# A minibinder on the strands of NapD

The starting design is a 68-residue minibinder that lays two helices and their connecting loop against the strands of its target, the chaperone NapD from Dyella. All structures and outcomes here come from computer predictions of the interface, not from measurement.

Target sequence: MSDVHAPRPGAPARDEHHISSLVVLHRPEATDALKAFVDHRPALDIAVQGDCRCVMVCETDSQRAVMDHIDALEALPGVINVSLIYHHVEPRAVMDDVMETGATPRGTDA

Starting design: SEFLRRARLFIYYIMKSAREYSGDFSDEQLFKFIRPIMDKSGRQMGVRPLSDATLRQFFEEAKRRVSQ

The predicted pose of the binder on its target:
Amino acid sequence: MSDVHAPRPGAPARDEHHISSLVVLHRPEATDALKAFVDHRPALDIAVQGDCRCVMVCETDSQRAVMDHIDALEALPGVINVSLIYHHVEPRAVMDDVMETGATPRGTDA
Amino acid sequence: SEFLRRARLFIYYIMKSAREYSGDFSDEQLFKFIRPIMDKSGRQMGVRPLSDATLRQFFEEAKRRVSQ
């Protein structure tokens, strides 16, 4: 588990990772539609489900992707509103300011 | 590992959001919701699912942080 370093092939080249939580206020009859909607979207999960609201978690490569999910959710029949509650952004990789100096001089001859 | 660090963040934000905005859920209900989410996240990153022991450890850690 500790040695998985390779990124997935075809992953976006974005340098950011977004973890967002959403609260969806909805009519009770929208519950099944919300579940189906989330089942078709790998980036989105229902974390808890109440009667007229649920908490979703969203993992994306950009803020635009989060906003696109919110827009699509708000368009579903029976959804009243979607609120972005927490938005955590972290870099997937820091630009290499490490300035890795492991370059070995080739001047050992002479 | 990066997956482990992200898993801690996921669990923390799920629990914080659930406690603050959705209502009261038992620890067992939250754990049951969190398990499949972490398994899916692991598959997306190409790593094995967290063991139950590890997931429970992260869950209890998040519980403490949210209660503070």
């Amino acid at each position: 588990m500790s040695d998985v370093h390779a990124p997935r092939p075809g992953a976006p080249a974005r340098d950011e990772h977004h973890i967002s939580s959403l609260v969806v206020l909805h009519r009770p009859e929208a519950t099944d539609a919300l579940k189906a909607f989330v089942d078709h979207r790998p980036a989105l999960d229902i974390a808890v489900q109440g009667d007229c609201r649920c908490v979703m978690v969203c993992e994306t490569d950009s803020q635009r992707a989060v906003m696109d999910h919110i827009d699509a959710l708000e368009a579903l029949p029976g959804v009243i509103n979607v609120s972005l509650i927490y938005h955590h952004v972290e870099p997937r990789a820091v630009m290499d300011d490490v300035m890795e100096t492991g370059a070995t001089p080739r001047g050992t001859d002479a | 590992s990066e997956f482990l660090r992200r898993a801690r963040l996921f669990i923390y934000y799920i629990m914080k959001s659930a406690r603050e905005y959705s209502g009261d859920f038992s620890d067992e209900q939250l754990f049951k919701f969190i398990r499949p989410i972490m398994d899916k996240s692991g598959r997306q990153m190409g790593v094995r699912p967290l063991s139950d022991a590890t997931l429970r450890q992260f869950f209890e850690e998040a519980k403490r942080r949210v209660s503070q």

The binder's helix 1 sets L9, F10, Y13 and I14 against a surface that includes target I19, V57, Y86 and H88, while S17 and Y21 reach farther along the strands. Binder F25, in the loop, rests on target V48, and helix 2 runs past target A47, D45 and P42. Each design below is made from, and compared with, the best so far, called the parent.

## Helix 1 and the connecting loop

Q: What does L9K do in helix 1?

A: It ranks worse than the parent. Leucine lies against target I19 and H88, whereas the lysine design cannot be placed reliably. A charge may be unwelcome there in this parent, but the cause is uncertain.

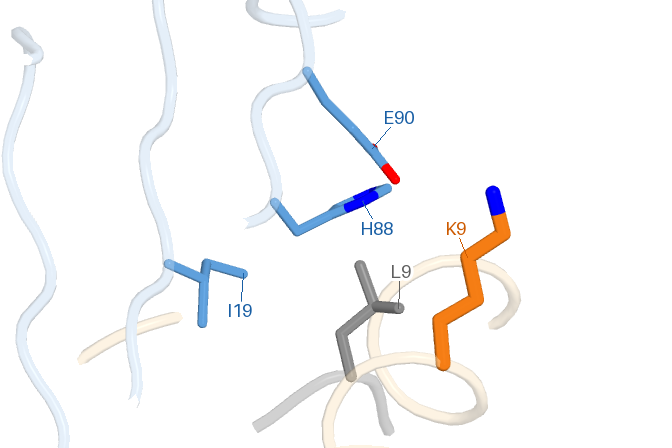
L9K beside target I19, H88 and E90, with the old side chain gray, the new one orange and target residues blue. Each close-up shows one of several predicted models, with close polar atoms joined by dashes; the text goes by what most predictions agree on, which may be fewer bonds.

Q: How does S17A, farther along the helix, fare?

A: This design scores below the parent. Serine hydrogen-bonds to target S21 and touches V55, and with alanine no dependable pose emerges. Alanine lacks the hydroxyl, which suggests that the hydrogen bond matters.

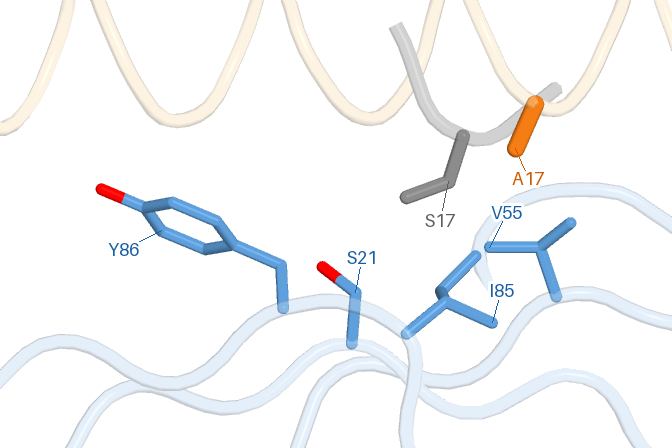
S17A among target S21, V55, I85 and Y86.

Q: What follows from S22G in the loop?

A: The design ranks far better and becomes the parent. Serine only grazes target V48, R53 and V55, and glycine grazes the two valines. Elsewhere, binder Y13 gains contact with target I19, while binder R6, I14 and S17 lose contacts with target E59, A47 and V55, respectively. These shifts hardly explain the gain; glycine may allow a more comfortable turn out of helix 1.

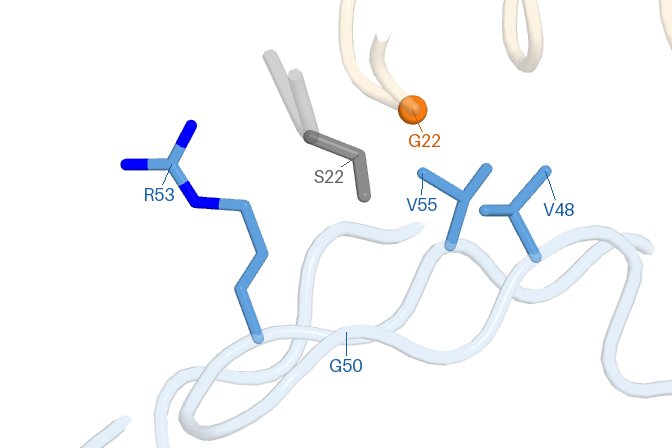
S22G near target V48, G50, R53 and V55.

Q: And F25I, in the same loop?

A: It scores above the parent and is carried forward. Phenylalanine rests on target V48, which isoleucine only brushes, and binder F33 also loses its contact with that valine. The contacts offer no clear reason, though a smaller side chain may suit the loop.

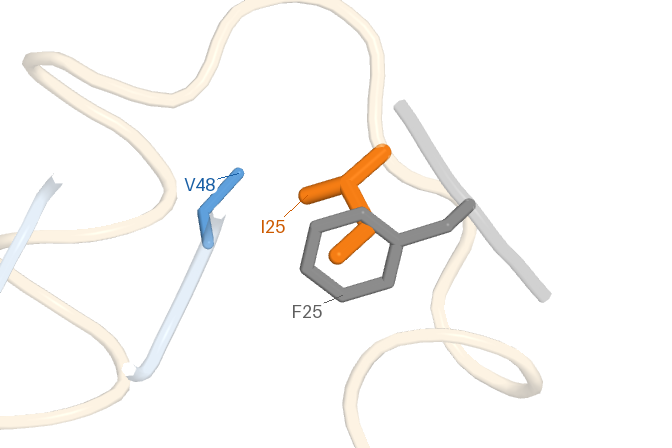
F25I next to target V48.

Q: Back in helix 1, what is the effect of S17M?

A: It is expected to reduce affinity sharply. Methionine cannot replace serine's hydrogen bond to target S21, and the design has no trustworthy pose. Taken with the alanine result, this suggests a site suited to a small, polar side chain.

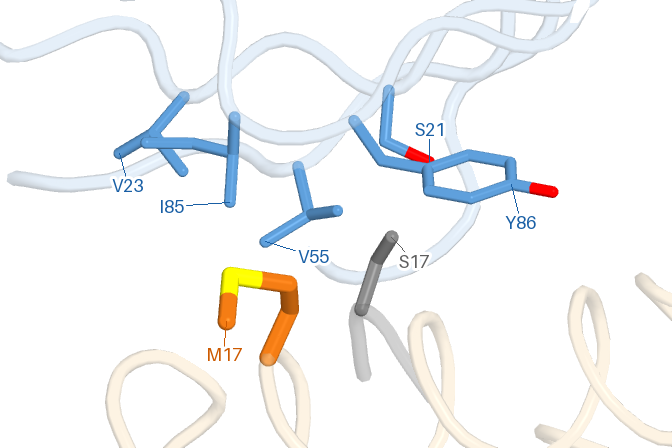
S17M with target S21, V23, V55, I85 and Y86.

Q: Where does Y21R, at the end of helix 1, rank?

A: Far below the parent. Tyrosine lies on target V23 and I85 and makes a backbone hydrogen bond with target R53. The arginine design's placement is uncertain, but a long, positive side chain may sit poorly between that nonpolar patch and the target's own arginine.

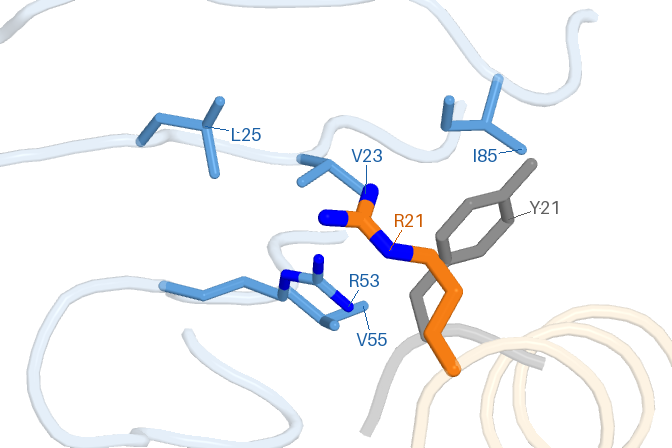
Y21R laid onto the parent's pose, near target V23, R53 and I85.

## Polar edges and the central strands

Q: What happens when E20N in helix 1 is paired with Q44R in helix 2?

A: The design ranks about level with the parent, so neither mutation is kept. Asparagine preserves glutamate's hydrogen bond to target Y86, which binder S17 and Y21 now also touch. Where glutamine simply rests on target P42, arginine adds a hydrogen bond to its backbone, contact with target A43 and a salt bridge to target E59. Extra contacts need not raise a design's rank.

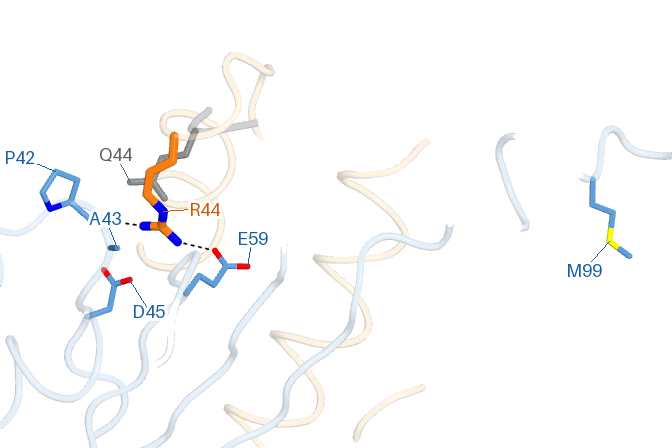
Q44R with target P42, A43, D45 and E59.

Q: How does helix 1 respond to L9R?

A: Predicted affinity is essentially unchanged, and leucine stays. In this parent, leucine only skims target I19, H88 and E90; arginine settles against I19 and H88 and forms a salt bridge with E90. Position 9 can therefore accept a positive charge, and the lysine result may reflect either that particular side chain or its different parent.

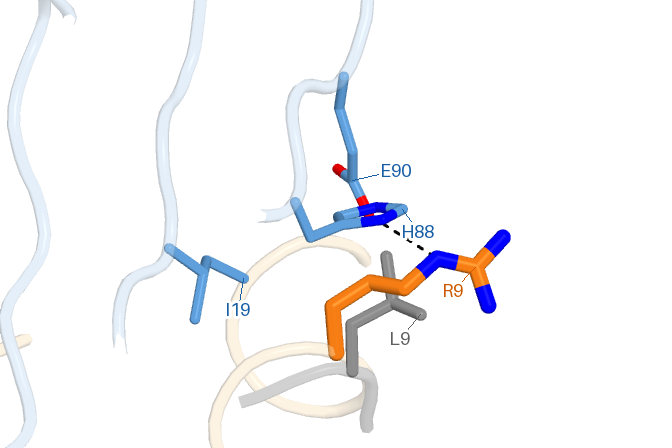
L9R beside target I19, H88 and E90.

Q: What about I14L in helix 1 together with K40M in helix 2?

A: The pair scores far below the parent, with no reliable pose. In the parent, binder I14 touches target V57, while binder K40 forms a salt bridge with target D45 and hydrogen-bonds to the backbone of target P42 and L44. Methionine cannot supply those polar links, and leucine branches differently from isoleucine. Either mutation, or both, could be responsible.

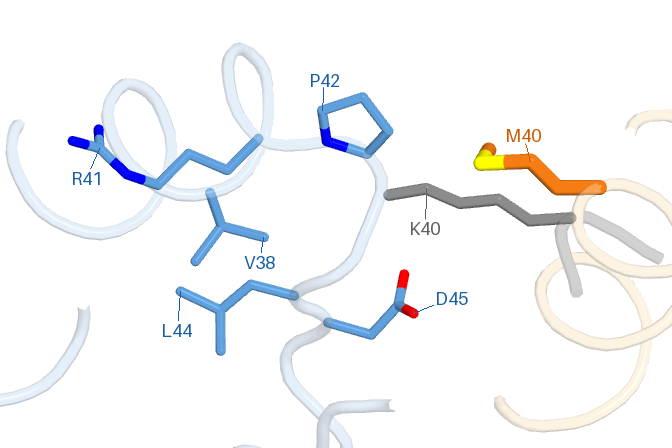
K40M laid onto the parent's pose, near target P42, L44 and D45.

Q: What does A18E do in helix 1?

A: It ranks far worse. Alanine sits just within reach of target V48 and V55, and the glutamate design finds no convincing placement. A larger, charged group probably lacks both room and a polar partner beside these valines.

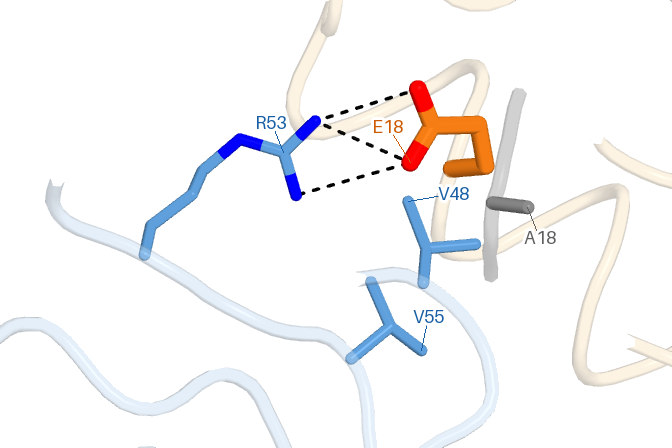
A18E facing target V48, R53 and V55.

Q: How do F10Y and Y13L, a turn apart in helix 1, fare together?

A: A large reduction in affinity is expected. At position 10, tyrosine keeps phenylalanine's contacts with target I19 and V57 but loses C58 and E59. At position 13, leucine retains target I19 and Y86 and adds S21, but gives up both packing and a hydrogen bond with H88. Helix 2 also loses packing against target D45 and P42. The missing link to target H88 is a plausible cause, although neither mutation is tested alone.

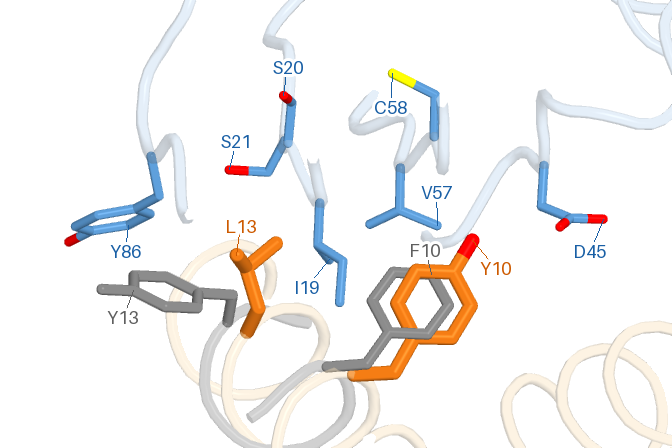
F10Y and Y13L with target I19, S21, V57 and Y86.

Q: What does F10K do on its own?

A: It ranks better and gives the next parent. Phenylalanine touches target I19, V57, C58 and E59; lysine still lies along V57 and E59 and forms salt bridges with target D45 and E59. Its hydrocarbon stem and charged tip appear well matched to a valine flanked by acids. Elsewhere, binder E20 and I25 gain packing on target Y86 and V48, while binder K40 loses packing on target D45 and binder S41 loses a hydrogen bond to target E59.

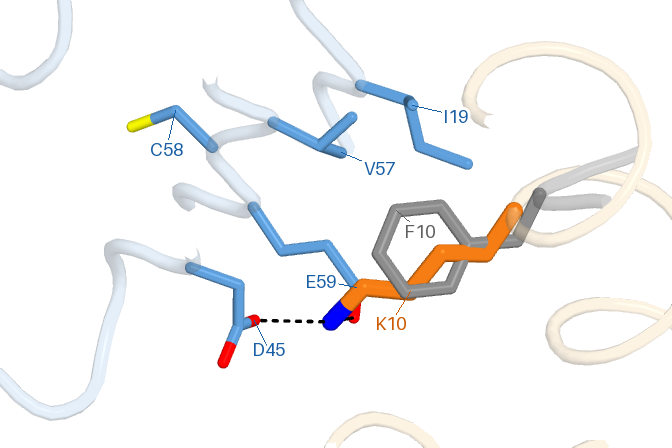
F10K among target I19, D45, V57 and E59.

## The ends of helix 1 and the face of helix 2

Q: What comes of E2Y, at the start of helix 1?

A: The design scores about the same, and the parent stands. Glutamate makes only glancing contact with target A93, whereas tyrosine hydrogen-bonds to target R92 and lies against R92 and M95. Binder R6 also regains its salt bridge with target E59. These peripheral contacts seem to add little.

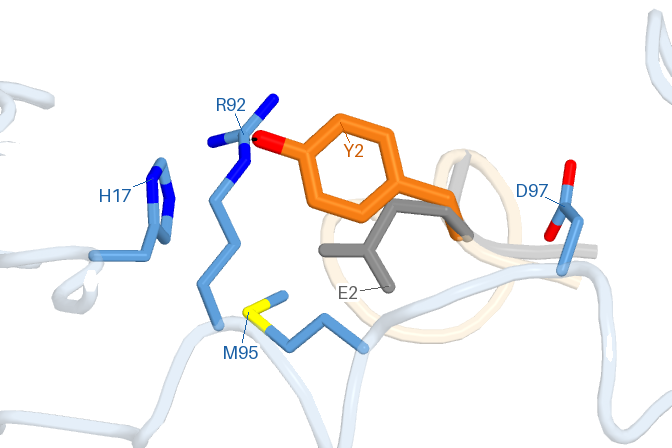
E2Y near target H17, R92 and M95, with the old binder laid onto the new pose.

Q: How does helix 2 take F33N with G42A?

A: Together they are expected to enhance affinity, and both are kept. Phenylalanine scarcely reaches target A47, while asparagine hydrogen-bonds to its backbone. Position 42 has no consistent target contact before or after, though alanine generally favors a helix more than glycine does. Binder L9 loses contact with target E90. The new bond, a steadier helix or both could account for the gain.

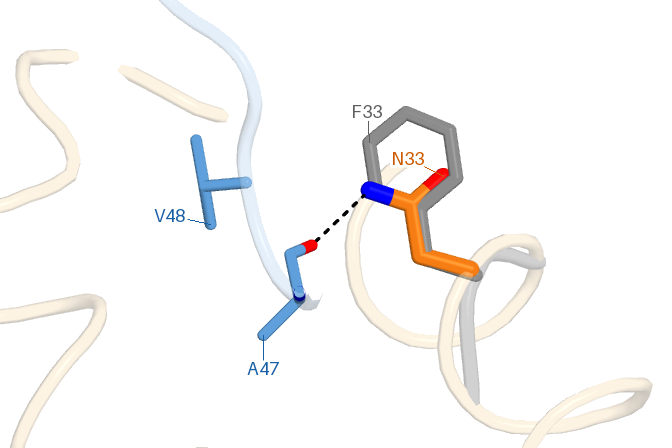
F33N beside target A47 and V48.

Q: What if E2Y is combined with Y21N, at the opposite end of helix 1?

A: The ranking hardly moves, and neither is adopted. At position 2, tyrosine rests on target M95, where glutamate only brushes R92. At position 21, asparagine keeps contact with target V23 but loses I85 and the backbone hydrogen bond with R53. Binder L9 regains contact with target E90. This pair alone cannot distinguish two neutral mutations from two that cancel.

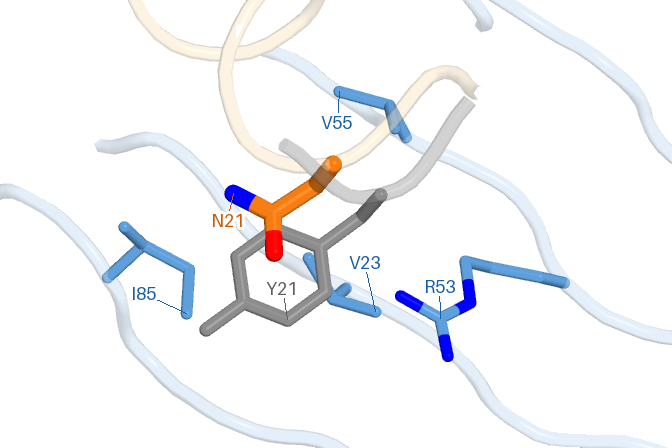
Y21N with target V23, R53, V55 and I85.

Q: Where does Q44W in helix 2 place the design?

A: Roughly even with the parent, which is retained. Tryptophan lies on target P42 as glutamine does, but without the hydrogen bond to its backbone. Binder K40 trades its own bond to that backbone for bonds to the backbone of target V38 and R41, and binder L9 picks up target E90. This target loop seems to accept several arrangements.

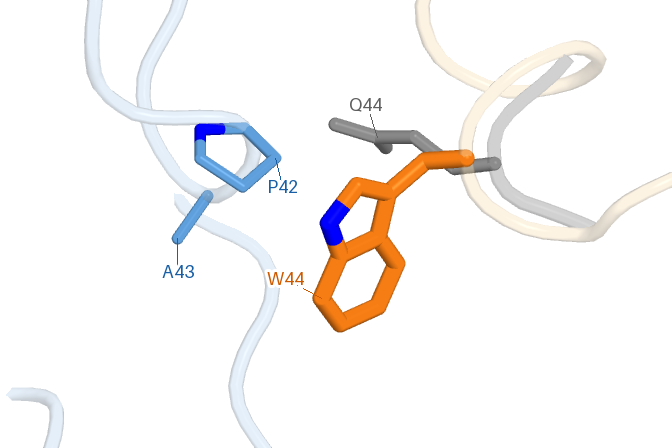
Q44W next to target P42 and A43.

## Along the face of helix 1

Q: What is the effect of I14V?

A: No real change in affinity is expected, so isoleucine remains. Both side chains sit against target A47 and V57. Valine is one carbon smaller but likewise branches next to the backbone, which apparently preserves the fit.

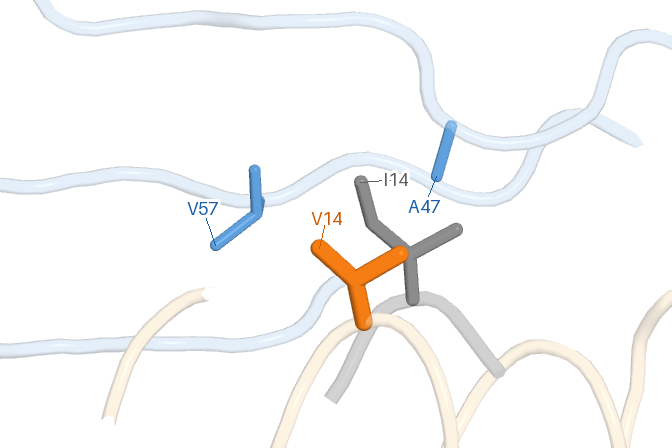
I14V against target A47 and V57.

Q: How does L9P compare with the parent?

A: It ranks about the same and is not kept. Leucine touches target I19 and H88, and proline only I19. Binder Y13 also loses its hydrogen bond to target H88, and binder I14 its contact with target A47. The contacts do not explain this tolerance, especially as proline usually strains a helix, but they suggest that the hydrogen bond alone is dispensable.

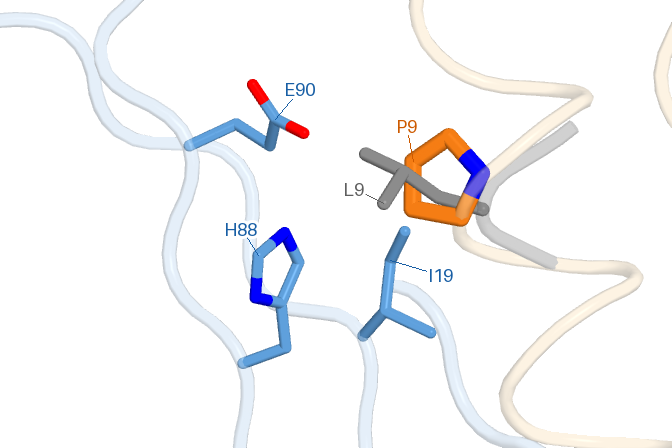
L9P near target I19, H88 and E90.

Q: What does Y21N do by itself?

A: It scores level with the parent, which keeps its tyrosine. Asparagine again holds on to target V23 while giving up I85 and the backbone hydrogen bond with R53. The aromatic ring thus appears optional, so arginine's poor showing more likely comes from its charge or length.

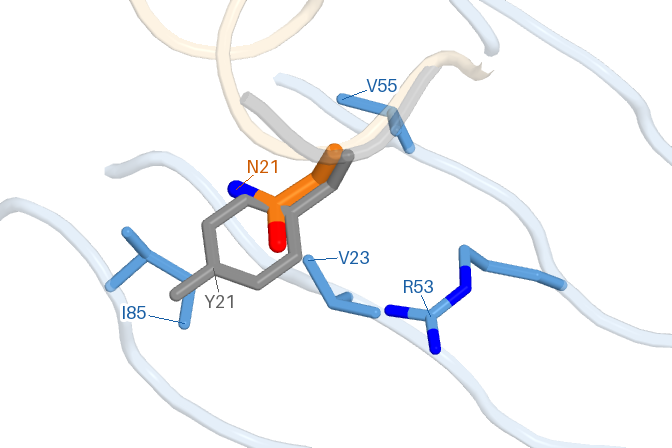
Y21N beside target V23, R53, V55 and I85.

## The whole interface

The best design carries F10K, S22G, F25I, F33N and G42A. It ranks far better than the starting design, and its interface is predicted with confidence.

Final design: SEFLRRARLKIYYIMKSAREYGGDISDEQLFKNIRPIMDKSARQMGVRPLSDATLRQFFEEAKRRVSQ

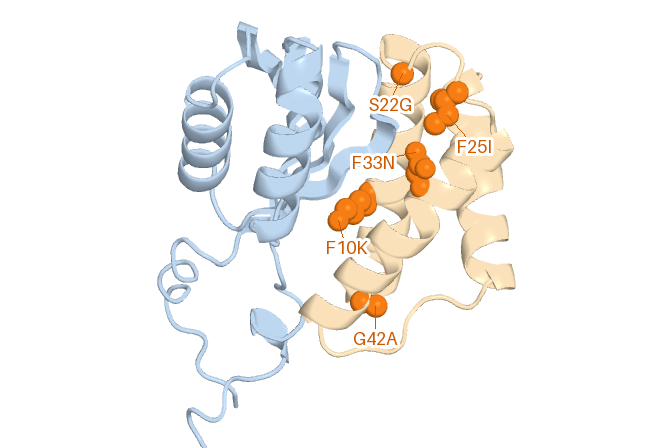
The final complex, with the target pale blue, the binder pale orange and side chains that differ from the start as orange spheres.

The predictions favor a helix that covers NapD's nonpolar strand residues while meeting the polar groups among them. Binder position 10 does well with lysine, which crosses target V57 and pairs with D45 and E59. Position 14 suits isoleucine or valine against target A47 and V57, and position 17 favors serine, bonded to target S21. Binder Y13, on target I19, Y86 and H88, and binder K40, linked to target D45 and the nearby backbone, look worth preserving, though each is changed only as part of a pair.

In the binder's loop, the predictions strongly favor glycine at 22 and prefer isoleucine to phenylalanine at 25. In helix 2, they favor asparagine at 33, reaching the backbone of target A47, together with alanine at 42. Binder positions 2, 20 and 44 appear permissive, as does 9 in the later parents.

The binder changes predicted to be unfavorable are alanine or methionine at 17, glutamate at 18, arginine at 21 and, at least in the starting design, lysine at 9, along with the pairs I14L with K40M and F10Y with Y13L. Overall, the predictions reward a suitable loop and well-matched chemistry over the central strands more than extra contacts around the rim.